Designing a minibinder against a Samistivirus ParB-like nuclease domain protein

The target is a ParB-like nuclease domain protein from Samistivirus, or possibly one domain of it. The binding site is a mostly helical surface with aromatic, aliphatic and polar side chains.

Target sequence: MAKVSVAKLIESAIFNDAEAKGHTTWQMLEEKFDDLFIGNPTFLESIQADGIQTPIMYQPDENKVYEGHHRILCAWLLNIEDIEYTTEWYVQFDEAEICLFE

The starting binder, 82 residues long: NKLKKKRRERRALNALKYVQLALKAVLAAGVSARRLLIIAGWVYNQVKILRKKYKDSPEVQKALDETEEAADDLVEEAEKDQ

In silico complex, binder last:
């Protein structure tokens, strides 16, 4: 089971959607916060109740996050210092997650 | 159109309830003063947007007041130690 520091990710990792849009990590995180605030009120409740159940997609050799942006935000909001990651591709349908193509 | 407006109001009220609970959890988690201020700032920005969007809904305005009070608690906590 592999874990990575949430603070280290926010400080230095490349986030694929932020990179594609030319946004800073903090601009991306604020956008994801707005998503939770306006669009998906039950996602935050599920993380508070059950914790983070699915590892993020993170490639340490690239220092790049491919999936799990809302989970990273929630970990940061809830003072969860480390988050589980996998280097394997997966498909996950999550109401708080934006489609991989947008 | 009245049904769509009612649905949006209910979603907003539900979201604000969960945000208030989340802000209480953040306060209890003992995060740094800097983090508290960042989160409060994001909340204030959203409250400002939603006050305009739901200006004709007293229920949403009351929930926004409560959400802003929760964000104020974060700022108050941040100011105690720093």
């Amino acid at each position: 089971m592999a874990k990575v520091s949430v603070a280290k990710l926010i400080e230095s990792a490349i986030f694929n959607d932020a990179e594609a849009k030319g946004h800073t990590t903090w601009q991306m995180l604020e956008e994801k916060f707005d998503d939770l605030f306006i669009g998906n009120p039950t996602f935050l409740e599920s993380i508070q109740a059950d914790g983070i159940q699915t590892p993020i997609m993170y490639q340490p050799d690239e220092n790049k996050v491919y999936e799990g942006h809302h989970r990273i935000l929630c970990a940061w909001l809830l003072n969860i210092e480390d988050i589980e990651y996998t280097t394997e591709w997966y498909v996950q349908f999550d109401e708080a997650e934006i489609c991989l193509f947008e | 159109n009245k049904l769509k407006k009612k649905r949006r109001e209910r979603r907003a009220l539900n979201a604000l309830k969960y945000v208030q609970l989340a802000l209480k959890a953040v306060l209890a988690a003992g995060v740094s003063a800097r983090r508290l201020l960042i989160i409060a700032g994001w909340v204030y920005n959203q409250v400002k947007i939603l006050r305009k969007k739901y200006k004709d809904s007293p229920e949403v305005q009351k929930a926004l007041d409560e959400t802003e009070e929760a964000a104020d608690d974060l700022v108050e906590e941040a100011e105690k130690d720093q």

Two binder helices and their connecting loop face parts of the target stretches W26 to Q48 and L73 to N79. All structures and outcomes here are computed by comparing predicted interfaces, and none is measured. Every mutation is in the binder and is made on the current lead, the best design up to that point.

1. Binder Q46, in helix 2, hydrogen-bonds to target D34 and rests against target F37. Is the binder predicted to bind better with Q46->K? Result: Yes, far better, and this design becomes the current lead. K46 forms a salt bridge with target D34, and pairing opposite charges probably explains the gain. Elsewhere, binder A29 reaches target L78, while binder Y18 loses its hydrogen bond to target E45.

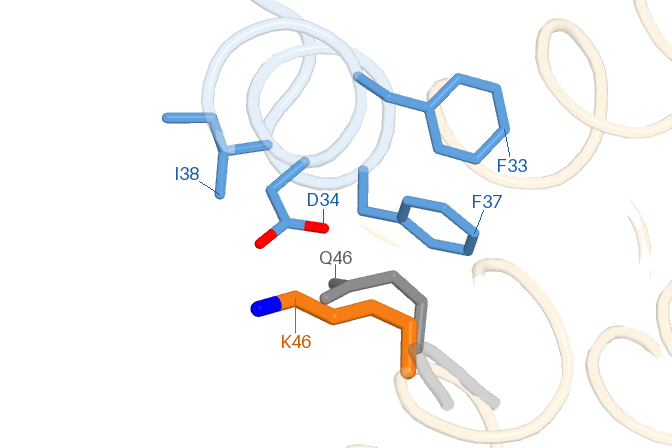
Q46->K near target F33, D34, F37 and I38, with the old side chain gray, the new one orange and target residues blue. In every panel, a dashed line is a polar contact in that particular model; the discussion ignores those that don't recur across predictions.

2. Binder A15, in helix 1, touches target F37. Briefly, what does A15->H do to binding? Result: It impairs predicted binding, so the lead stands. H15 meets target F37, I38 and P41 and hydrogen-bonds to the backbone of the first two. These contacts may not repay the cost of partly burying a polar ring beside hydrophobic side chains.

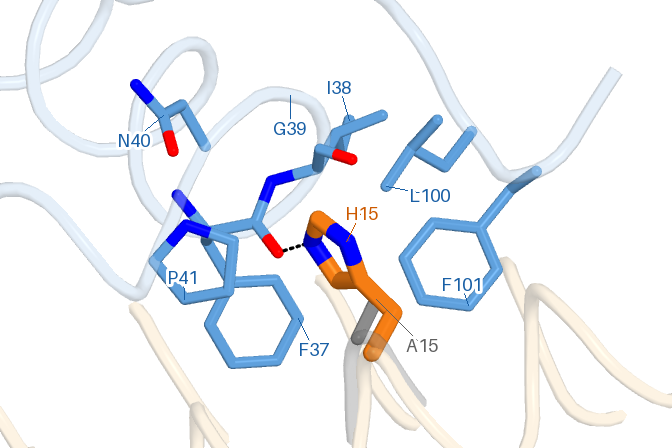
A15->H near target F37, I38 and P41, with the old binder laid onto the new pose.

3. Binder V43, in helix 2, sits against target F33. What is the impact of V43->F on binding strength? Result: Predicted strength decreases sharply, and V43 stays. F43 still touches target F33 but finds no new partner, suggesting that the ring crowds a space valine already fills.

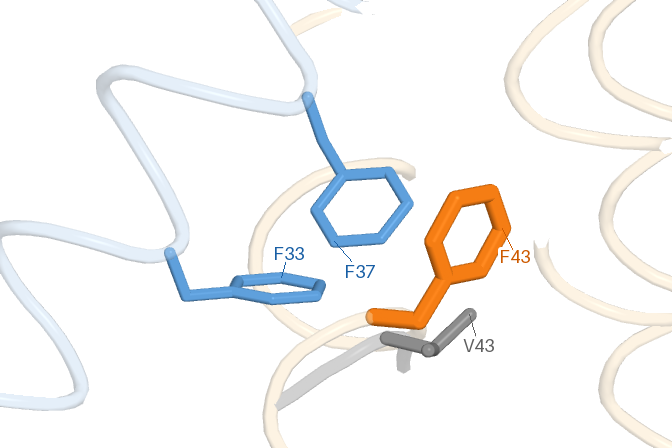
V43->F beside target F33 and F37.

4. Binder Y18, in helix 1, has no consistent target contact in the current lead. Does the binder bind better with Y18->L? Result: No, it is predicted to bind far worse, and Y18 stays. L18 only grazes target P41 and E45. Binder A29 loses target L78, while binder K46 gains a salt bridge with target E30. These shifts do not explain so large a drop.

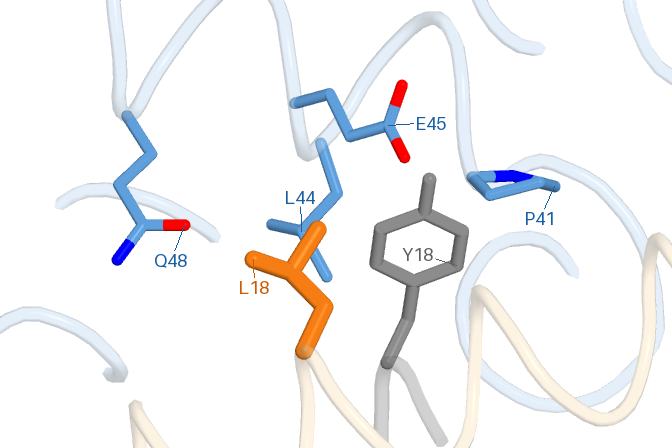
Y18->L near target P41, L44, E45 and Q48.

5. In helix 1, binder L21 makes no lasting target contact, and binder A25 just brushes target L78. What do L21->K and A25->M together do to binding? Result: They greatly improve predicted binding, and both enter the lead. K21 forms a salt bridge with target E45, while M25 lies across target L44, E45, Q48 and L78. Charge pairing and the reach of a flexible nonpolar chain could both help, but their shares cannot be separated.

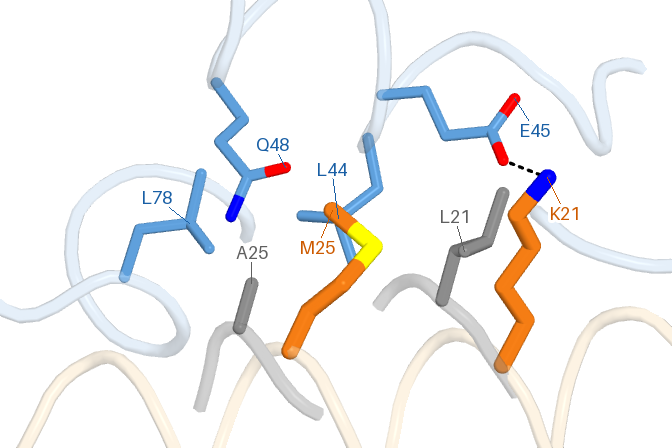
L21->K and A25->M beside target L44, E45, Q48 and L78.

6. Binder A22, in helix 1, touches target F37, and binder W42, in helix 2, nestles among target W26, L29, E30, F33, L73 and W76. How do A22->W and W42->K affect binding strength? Result: Computed strength decreases greatly, and neither is kept. No reliable bound arrangement emerges. Crowding at position 22, a charge in the largely hydrophobic pocket around position 42, or both could be responsible.

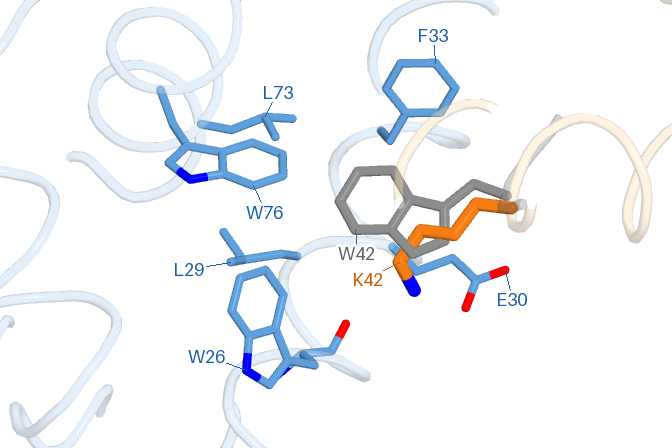
W42->K among target W26, F33, L73 and W76, with the variant laid onto the earlier design's pose.

7. Binder V31, in the loop, leans on target N79. Is binding better with V31->T? Result: No, it is modelled as worse, so V31 remains. The similarly shaped T31 touches the same residue, so the contacts leave the loss unexplained. One possibility is that its hydroxyl gives up water without finding a hydrogen-bond partner.

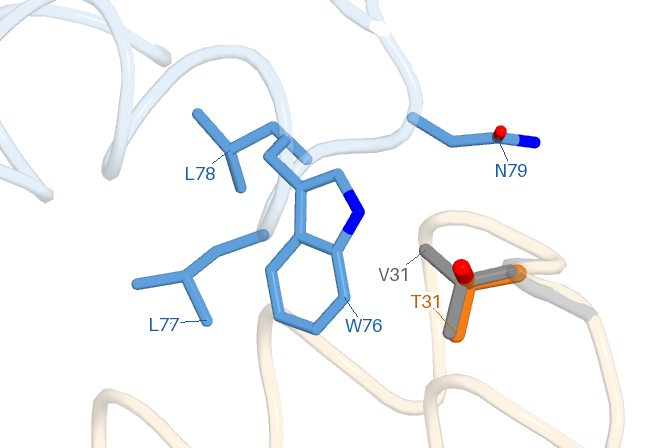
V31->T near target W76, L77, L78 and N79.

8. Binder A15 still offers only a methyl group to target F37. Briefly, how does A15->F affect binding? Result: It improves predicted binding and joins the lead. F15 spreads over target D34, F37 and I38. Histidine also added contacts here yet fared worse, so this patch seems to reward a ring that is nonpolar.

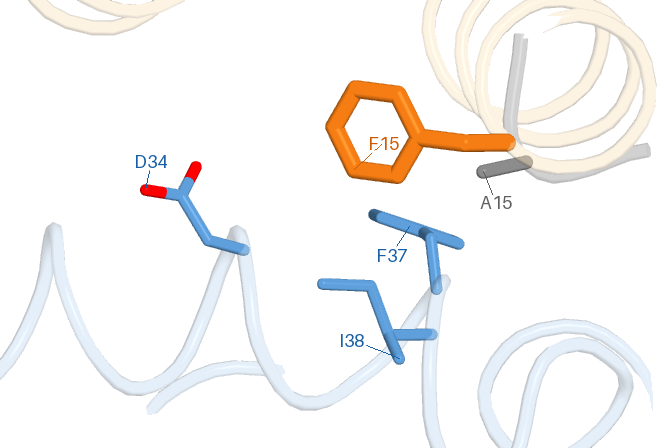
A15->F beside target D34, F37 and I38.

9. Binder K21 pairs with target E45. Binder R35, in helix 2, lies against target W76 and hydrogen-bonds to its backbone. What is the impact of K21->N with R35->W? Result: Expected binding strength falls steeply, and the lead is unchanged. The binder cannot be placed with confidence. Asparagine cannot form the salt bridge, and tryptophan lacks arginine's flexible, donor-rich tip, so either mutation may contribute.

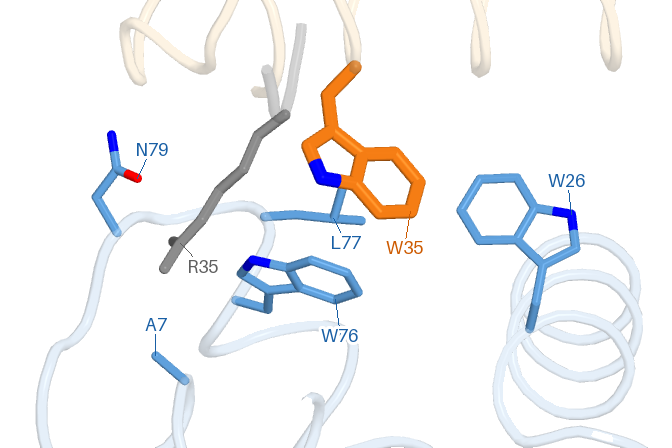
R35->W near target A7, W26, W76, L77 and N79.

10. Binder R35 thus keeps its hold on target W76. Does the binder bind better with R35->L alone? Result: No, the prediction is far worse, and R35 stays. The bound pose is again uncertain. Leucine's side chain cannot donate a hydrogen bond, which suggests that hydrophobic contact alone is insufficient here.

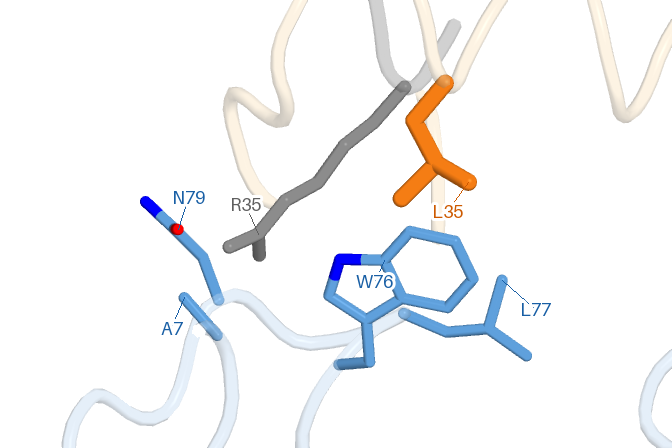
R35->L near target A7, W76, L77 and N79.

11. Binder K46 forms a salt bridge with target D34. What does the reversal K46->Q do to binding? Result: It severely impairs predicted binding, so K46 is retained. Q46 hydrogen-bonds to target D34, and binder I39 picks up target F33. As in design 1, a neutral hydrogen bond appears to be a poor substitute for the charge pair.

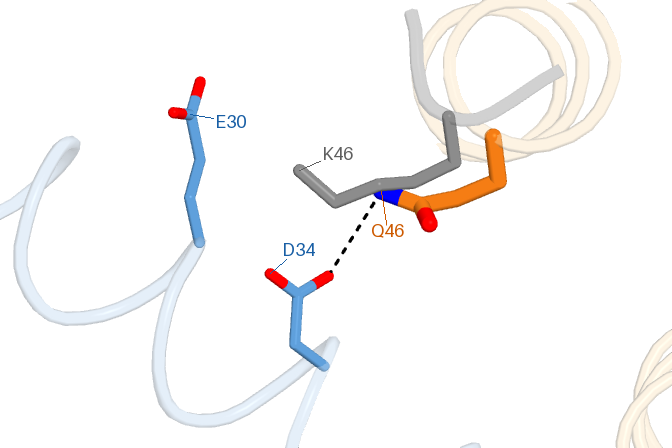
K46->Q beside target E30 and D34.

12. Binder W42 fills the pocket lined by target W26, L29, E30, F33, L73 and W76. How does W42->R change binding strength? Result: Modelled strength decreases sharply, and W42 stays. No dependable pose is found. Although target E30 is acidic, the pocket is mostly hydrophobic and probably needs a broad aromatic ring more than a positive charge.

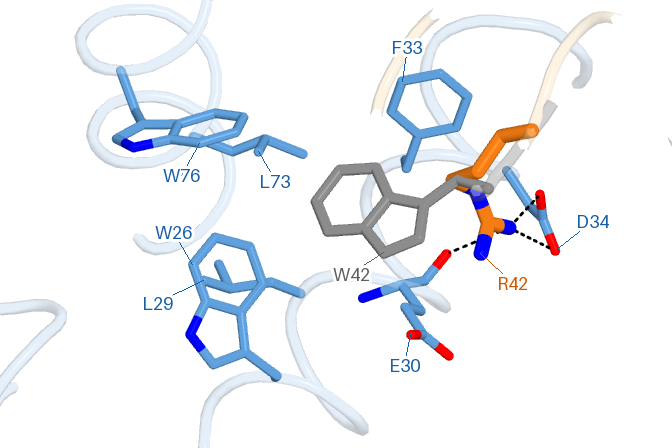
W42->R among target W26, L29, E30, F33, L73 and W76.

13. In helix 1, binder K21 pairs with target E45, and binder V26 touches target L77. Is binding better with K21->Y and V26->F? Result: No, it is predicted to be far worse, and both are dropped. Y21 touches target E45 without a salt bridge, while F26 meets target F33, L44, L77 and L78. Binder F15, Y18 and M25 lose contact with target D34, T42 and E45, respectively. The missing charge, a helix displaced by the bulkier F26, or both may be the cause.

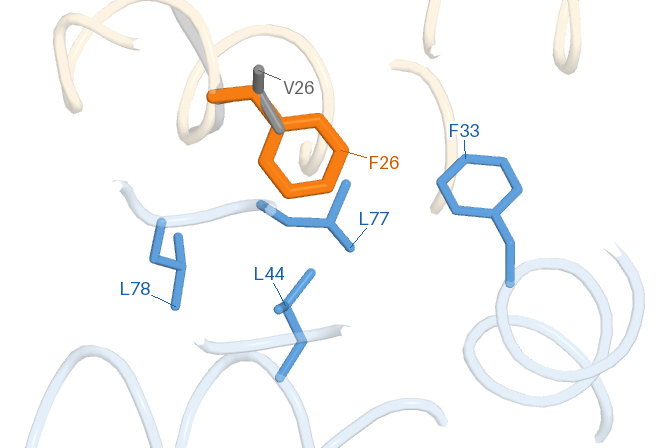
V26->F among target F33, L44, L77 and L78.

14. Binder A22 sits against target F37. Briefly, what does A22->I do to binding? Result: It greatly impairs computed binding, so A22 remains. I22 adds contact with target L44, but binder F15 loses target D34 and I38. The branched side chain may act as a wedge that disturbs packing farther along helix 1.

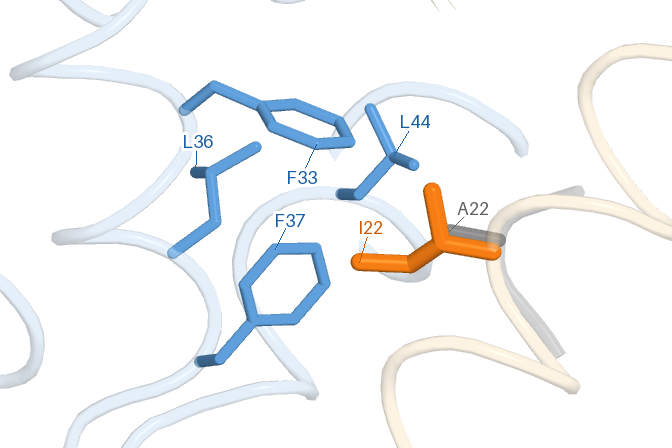
A22->I near target F33, L36, F37 and L44.

15. Binder A29, at the end of helix 1, touches target L78 and makes a backbone hydrogen bond to target N79. What is the impact of A29->L? Result: Predicted binding strength decreases, and A29 stays. The leucine still touches target L78, but binder positions 29 and 30 lose their backbone bonds to target N79. Binder F15 and M25 also lose target D34 and L78, respectively. New hydrogen bonds, from binder R35 to target N79 and binder N45 to target E30, apparently fail to offset a poorer fit at the turn.

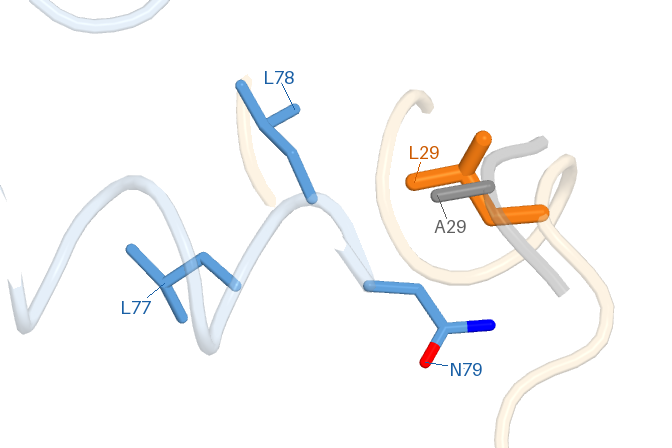
A29->L beside target L77, L78 and N79.

16. Binder R35 rests on target W76 and bonds to its backbone. Does the binder bind better with R35->Y? Result: No, it is expected to bind far worse, and the lead stands. As with tryptophan and leucine, no trustworthy pose results. Tyrosine can donate a hydrogen bond, but probably cannot reproduce what arginine's charge and flexible reach provide.

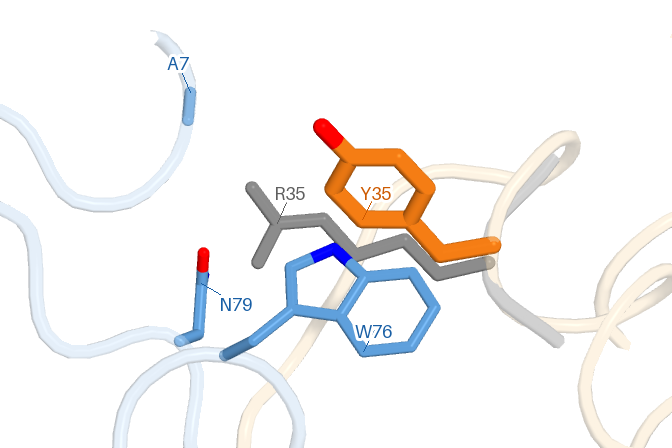
R35->Y near target A7, W76 and N79.

The best overall is design 8, which carries A15->F, L21->K, A25->M and Q46->K. Its interface is modelled with confidence, and it is predicted to bind far better than the start.

Final sequence: NKLKKKRRERRALNFLKYVQKALKMVLAAGVSARRLLIIAGWVYNKVKILRKKYKDSPEVQKALDETEEAADDLVEEAEKDQ

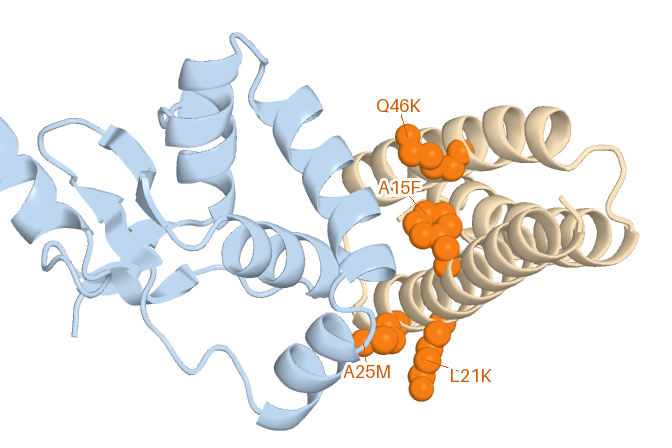
The final complex, with the target pale blue, the binder pale orange and side chains that differ from the start as orange spheres.

For this target, the predictions favor a hydrophobic core flanked by charge pairs. Binder W42 fills the pocket around target W26, F33 and W76, and a nonpolar ring at binder position 15 covers target F37 and I38. Binder K46 pairs with target D34, and binder R35 holds the backbone of target W76. Binder K21 and M25, favored as a pair, add a salt bridge to target E45 and packing on target L44 and L78.

The predictions also favor keeping binder A22, A29 and V43 small, and retaining binder Y18 and V31, though for less clear reasons. They disfavor a positive charge at binder position 42, histidine at 15, neutral glutamine at 46, and leucine or aromatic rings at 35. Extra bulk appears useful only where its chemistry suits the target surface and neighbouring contacts survive.